# Side-chain replacements in a minibinder against an S26 family signal peptidase

A phenylalanine on a strand near the target's N-terminus lay at the heart of the binding site, where the binder's third strand and both of its helices converged. The target was an S26 family signal peptidase from Chloroflexota, possibly a single domain of it, and the binder was a 63-residue miniprotein. All structures and binding outcomes described here came from computational prediction, not from measurement.

Target sequence: MLKFLKIVGESLSPGFEHGDFVLVSKIPFLFSPPAVGDVIAFHQPGYGTLIKRIQAVDTTGMVEVIGTQPDSTDSRVFGPVRRKNIIGKVVWHIHKT

Starting binder sequence: EKYYFVVFYLDGGVPMFYFYKKDTVVVFELDSEDDARELYEKLKSMSEEELEALYELAKKLSQ

Computed backbone of the complex, before any changes:
Amino acid sequence: MLKFLKIVGESLSPGFEHGDFVLVSKIPFLFSPPAVGDVIAFHQPGYGTLIKRIQAVDTTGMVEVIGTQPDSTDSRVFGPVRRKNIIGKVVWHIHKT
Amino acid sequence: EKYYFVVFYLDGGVPMFYFYKKDTVVVFELDSEDDARELYEKLKSMSEEELEALYELAKKLSQ
């Protein structure tokens, strides 16, 4: 399934800006499991829908995510992300301008 | 050959954005009608080359 998500906040600036849209899909994961460097959208309980980069994948298949900003709310705050909460991999990025 | 854009339906309350080219349609889900409207405006400002690339990727991923 294909879904467009609007970027809110600046945690991945300057690469992904507030108001940008990203296309996310789980289809790439049928060919390759989530890997370090992938940008994913996921639902994190208590934090809502987030978009972050995978920094590490553990042996249980959970992923650690990181933003580009020092104050990013990522796995340094909430720990690893469950595979079931991953909405998809970012496969297209629409900049505002 | 020109692209046709059909802005979303609230099908069962789920916002759906339809992207037509010839006899083929690719469907995208969005979180809200407001997001769909904003995205439509961005798509209108994209080059034909960029729109074609997006369409082909989406078509490939939908198969």
């Amino acid at each position: 399934m294909l879904k467009f998500l609007k970027i809110v906040g600046e945690s991945l600036s300057p690469g992904f800006e507030h108001g940008d849209f990203v296309l996310v899909s789980k289809i790439p994961f049928l060919f390759s499991p989530p890997a370090v460097g992938d940008v994913i959208a996921f639902h994190q309980p208590g934090y809502g829908t987030l978009i972050k980069r995978i920094q590490a994948v553990d042996t249980t298949g959970m992923v650690e995510v990181i933003g580009t900003q020092p104050d990013s709310t990522d796995s340094r705050v909430f720990g690893p992300v469950r595979r079931k909460n991953i909405i998809g991999k970012v496969v297209w990025h629409i900049h505002k301008t | 050959e020109k692209y046709y854009f059909v802005v979303f339906y609230l099908d069962g309350g789920v916002p759906m954005f339809y992207f037509y080219k010839k006899d083929t349609v690719v469907v995208f889900e969005l979180d809200s009608e407001d997001d769909a409207r904003e995205l439509y405006e961005k798509l209108k400002s994209m080059s034909e080359e960029e729109l074609e690339a997006l369409y082909e990727l989406a078509k490939k991923l939908s198969q």

That phenylalanine was target F4. Binder E29 formed backbone hydrogen bonds with it and with target L2, flanked by binder F28 and L30. The binder's first helix lay against target K6 and F21, and its second against target V91 and W92. Each design was made from the best binder so far, called the parent, and compared with it. Replacement positions always refer to the binder.

## Design 1: M to F at position 46, A to V at position 58

In the starting binder, loop residue M46 grazed target I94, and A58 in the second helix grazed target L2. With both enlarged, the design was predicted to bind far more weakly. No reliable bound arrangement emerged, so crowding was only a possible explanation, and neither replacement could be singled out.

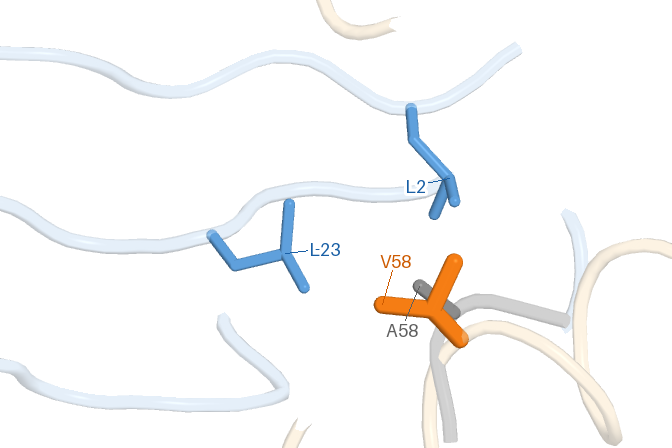
A to V at position 58, with the old side chain in gray, the new one in orange, and target L2 and L23 in blue. Each close-up shows one of several predicted models, with close polar atoms joined by dashes; the discussion ignores those that don't recur across predictions.

## Design 2: K to I at position 42, L to M at position 43

In the first helix, K42 rested against target F21 and I94, while L43 only brushed I94. The modelled interaction got stronger, and this design became the parent. I42 lay against target F21 and K96, and M43 remained marginal. A branched hydrocarbon plausibly suited the F21 ring better than a flexible, charged lysine, although the replacements were not tested separately.

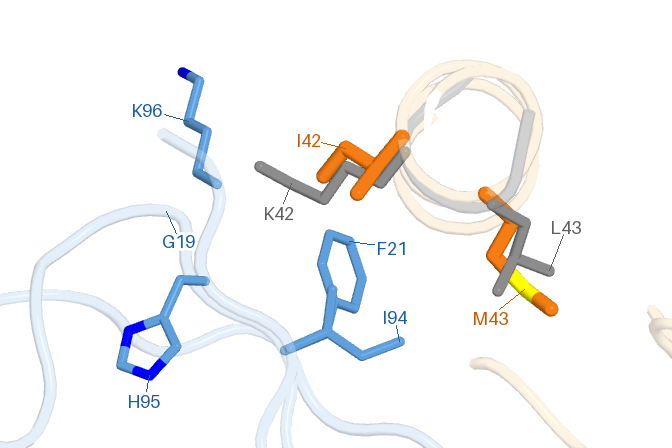
K to I at position 42 and L to M at position 43, beside target G19, F21, I94, H95 and K96.

## Design 3: E to S at position 1, Y to F at position 3

Neither terminal E1 nor Y3 in the first strand had lasting contact with the target. Without their carboxylate and phenolic hydroxyl, the binder was predicted to bind more tightly, and both replacements were carried forward. S1 and F3 also stayed clear of the target, so contacts did not explain the gain.

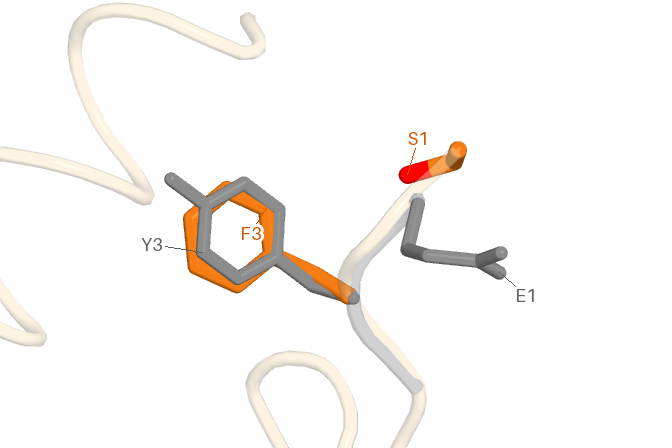
E to S at position 1 and Y to F at position 3, with the old binder overlaid on the new pose and no target residue near enough to draw.

## Design 4: D to Y at position 35, L to V at position 39

On the first helix, D35 touched target K6 and F21, and L39 bridged target F4 and F21. Predicted binding became much weaker, and the parent was kept. The binder could not be placed with confidence. Shorter valine may have left a gap between the phenylalanines, or tyrosine may have been too bulky.

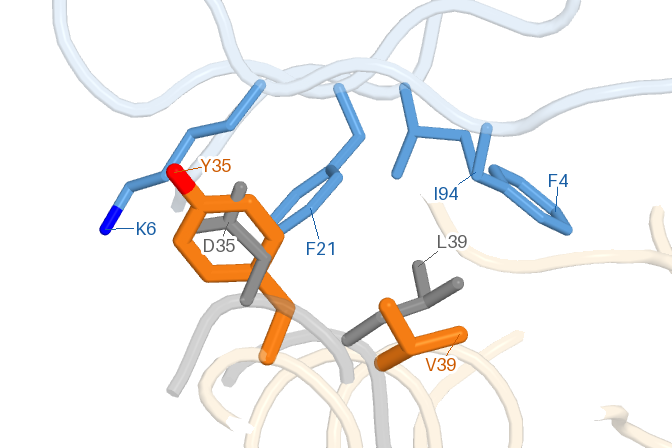
L to V at position 39 and D to Y at position 35, near target F4, K6, F21 and I94.

## Design 5: D to P at position 11, D to Y at position 35

D11 occupied a loop with no persistent target contact, whereas D35 met target K6 and F21. The modelled interaction weakened greatly. Y35 kept those neighbors and hydrogen-bonded to the backbone of target F4, and binder D31 reached target L5. However, binder L30 lost target F4 and F21, and binder E38 no longer packed against target K6. The new contacts apparently did not repay the lost packing, though proline may also have strained its loop.

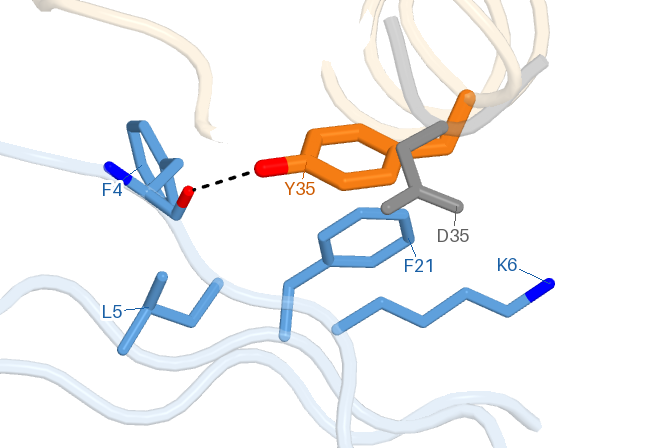
D to Y at position 35, with target F4, L5, K6 and F21.

## Design 6: F to Y at position 28, L to W at position 30

F28 nestled among target L2, F4 and L23, and L30, just past the strand, touched target F4 and F21. This design was predicted to bind much more weakly and yielded no dependable complex. Burying a hydroxyl in a nonpolar patch could have been costly, as could fitting tryptophan into a leucine's space.

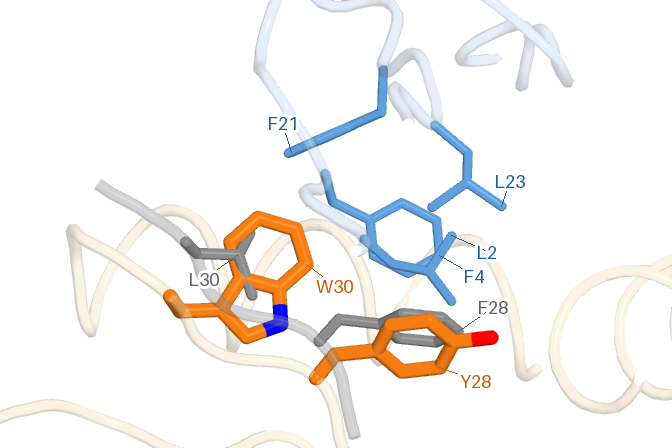
F to Y at position 28 and L to W at position 30, near target L2, F4, F21 and L23.

## Design 7: F to W at position 28, E to W at position 29

These replacements fell on the third strand, where F28 contacted target L2, F4 and L23 and E29 paired with the target backbone. The modelled interaction got far weaker, leaving the binder's position uncertain. Adjacent bulky indole rings may have kept the strands from meeting closely.

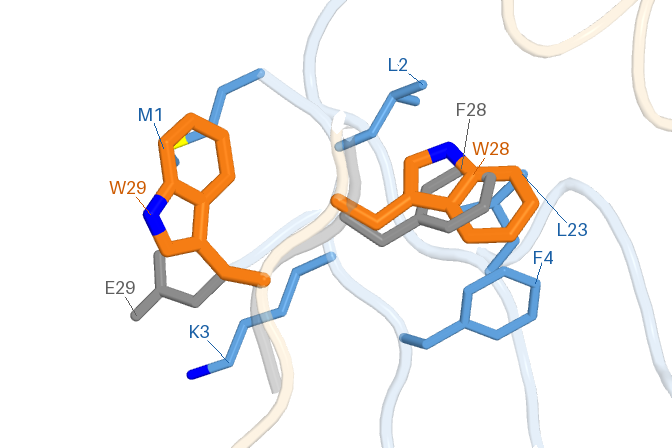
F to W at position 28 and E to W at position 29, beside target M1, L2, K3, F4 and L23.

## Design 8: A to M at position 58, S to V at position 62

A58 and S62, small residues late in the second helix, each skimmed target L2. A large loss in predicted binding followed their replacement. With no trustworthy complex to inspect, the cause stayed open, though the extra bulk might have displaced the helix.

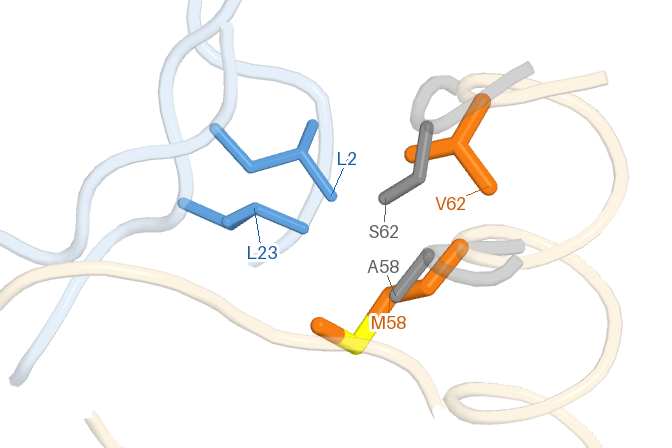
A to M at position 58 and S to V at position 62, near target L2 and L23.

## Design 9: E to I at position 38, L to Y at position 39

E38 formed a salt bridge with target K6 and leaned on target F21, while L39 contacted target F4 and F21. The binder was predicted to bind far more weakly, with no well-defined placement. Isoleucine could not supply the charge pairing, and tyrosine may have overfilled the space beside the rings.

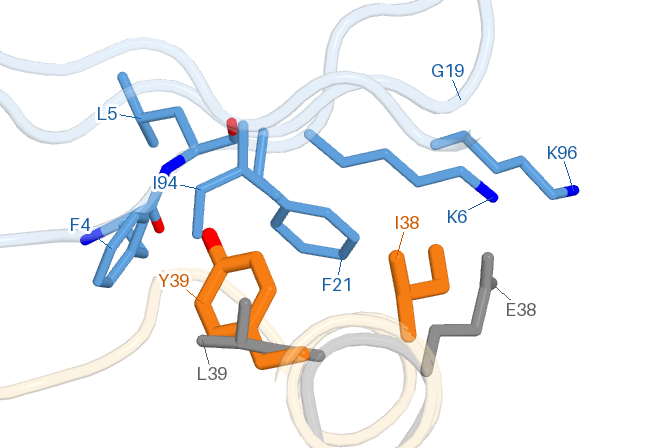
L to Y at position 39 and E to I at position 38, overlaid on the parent's pose near target residues including F4, K6 and F21.

## Design 10: E to V at position 33, M to Q at position 46

E33 in the first helix made no regular target contact, and M46 lightly touched target I94. The modelled interaction strengthened, making this the new parent. V33 remained off the interface, and Q46 still only grazed I94. The contacts therefore offered no explanation, and any effect on the binder's own fold remained conjecture.

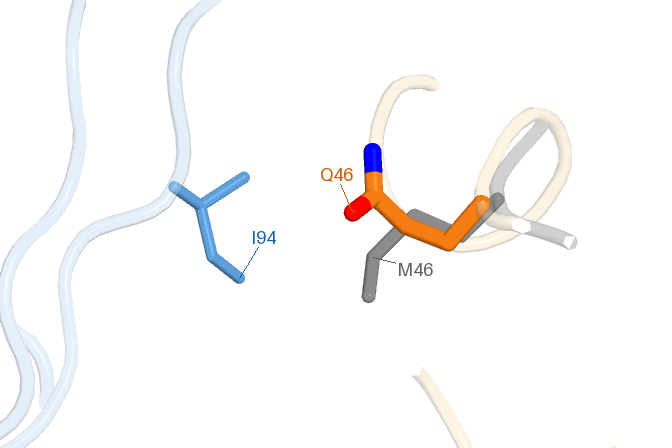
M to Q at position 46, beside target I94.

## Design 11: L to F at position 57, A to V at position 58

L57 lay against target V91 and W92, and A58 just reached target L2. Predicted binding was weaker, so the parent stayed. F57 kept the same partners and V58 brushed target L2 and L23, but binder L30, L54 and L61 lost target F21, F4 and L2, respectively. Added bulk probably shifted how the second helix was seated.

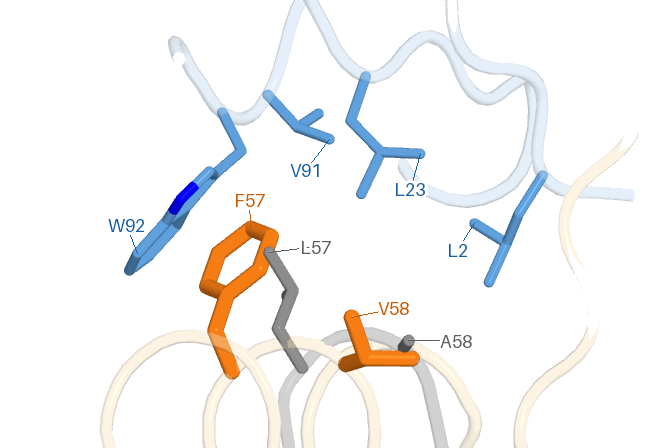
L to F at position 57 and A to V at position 58, with target L2, L23, V91 and W92.

## Design 12: E to D at position 29, D to Y at position 31

Besides pairing backbones, E29 touched target M1 and K3, and D31 formed a salt bridge with that lysine. The modelled interaction became much weaker. D29 kept the backbone bonds and took over the salt bridge, while Y31 met target L5. Binder L30 lost target F21 and binder L54 lost target F4, suggesting that the rearrangement cost central packing.

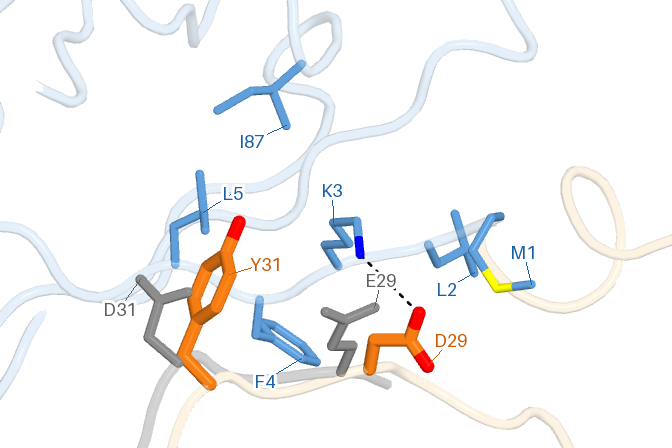
E to D at position 29 and D to Y at position 31, near target M1 through L5 and I87.

## Design 13: E to K at position 29, L to H at position 30

E29 held the target strand alongside M1 and K3, and L30 covered target F4 and F21. This pair of replacements left the binder predicted to bind far more weakly. K29 retained only target M1 and lost the backbone bonds, H30 scarcely reached either ring, and binder L54 lost target F4. Repulsion from target K3 and the polarity of histidine were both plausible causes.

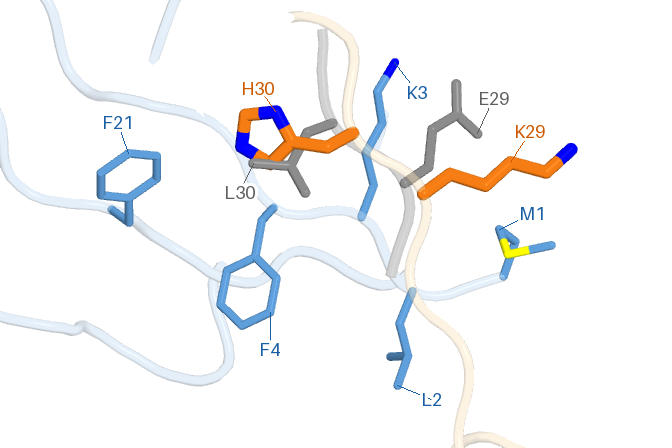
E to K at position 29 and L to H at position 30, with target M1 through F4 and F21.

## Design 14: E to D at position 29, A to T at position 53

E29 ran alongside target M1 and K3, and A53 sat against target W92. The modelled interaction weakened sharply. Both new residues preserved the old contacts, backbone bonds included, although binder L54 lost target F4. Branched threonine may have nudged the second helix, but the contacts explained little of so large a drop, and aspartate had accompanied the same loss in design 12.

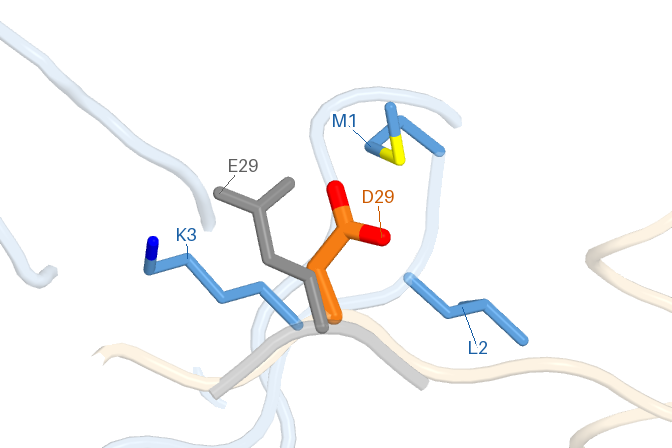
E to D at position 29, beside target M1, L2 and K3.

## Design 15: F to L at position 28, I to V at position 42

F28 spanned target L2, F4 and L23, and I42 met target F21 and K96. Shrinking both made predicted binding much weaker. L28 no longer reached L23, and V42 only skimmed target F21, I94 and H95. Binder L30 and D35 also lost F21, consistent with an underfilled interface.

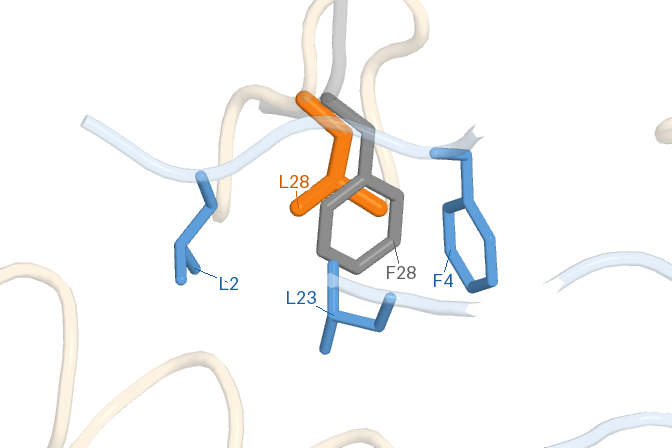
F to L at position 28, with target L2, F4 and L23.

## Design 16: E to K at position 38, L to A at position 39

E38 paired its charge with target K6, and L39 lay against target F4 and F21. The design was predicted to bind far more weakly, and no convincing complex formed. The reversed charge probably repelled K6, while alanine may have left a cavity, but their shares could not be separated.

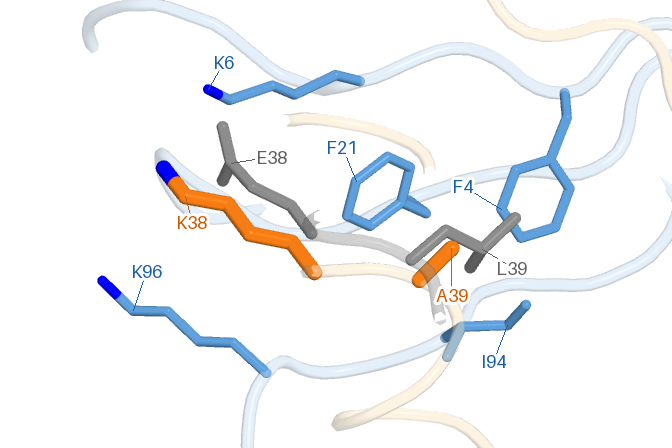
E to K at position 38 and L to A at position 39, near target F4, K6, F21, I94 and K96.

## Design 17: E to A at position 29, L to F at position 54

E29 contacted target M1 and K3, and L54 touched target F4 and W92. The modelled interaction got weaker, and the parent was retained. A29 kept M1 and the backbone bonds but lost K3. F54 held the same partners as leucine, and binder M43 settled against target I94. Losing an acidic side chain near K3, or crowding at position 54, may have outweighed that addition.

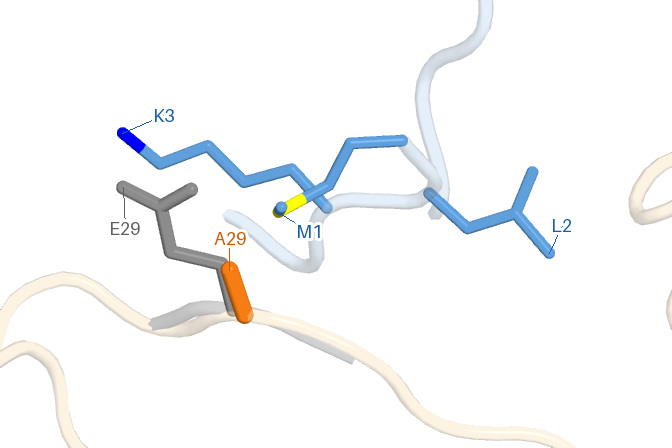
E to A at position 29, beside target M1, L2 and K3.

## The final binder and what the target favored

Design 10 was the best overall and was predicted to bind far more tightly than the starting binder. It carried S1, F3, V33, I42, M43 and Q46, of which only I42 packed firmly against the target.

Final binder sequence: SKFYFVVFYLDGGVPMFYFYKKDTVVVFELDSVDDARELYEIMKSQSEEELEALYELAKKLSQ

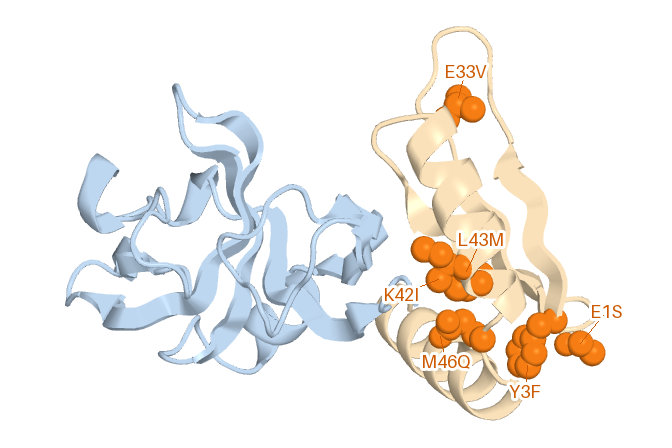
The whole final complex, with the target in pale blue, the binder in pale orange, and side chains that differ from the start as orange spheres.

The predictions favored a binder strand paired with the backbone of target L2 and F4, surrounded by closely fitted nonpolar side chains. These were phenylalanine at 28 for target L2, F4 and L23, leucines at 30 and 39 for target F4 and F21, and isoleucine at 42 beside F21. On the second helix, small A53 with L54 and L57 covered target W92, while L61 met target L2 and I27. Acidic residues suited the rim, with binder E29 and D31 near target K3, and binder D35 and E38 near target K6.

Because replacements came in pairs, preferences at single positions remained inferences. Within that limit, the predictions argued against resizing the central hydrophobic residues, adding bulk at 35 or along the second helix, shortening E29, and placing positive charge beside the target's lysines. New peripheral contacts did not compensate in designs that lost packing on target F4 and F21.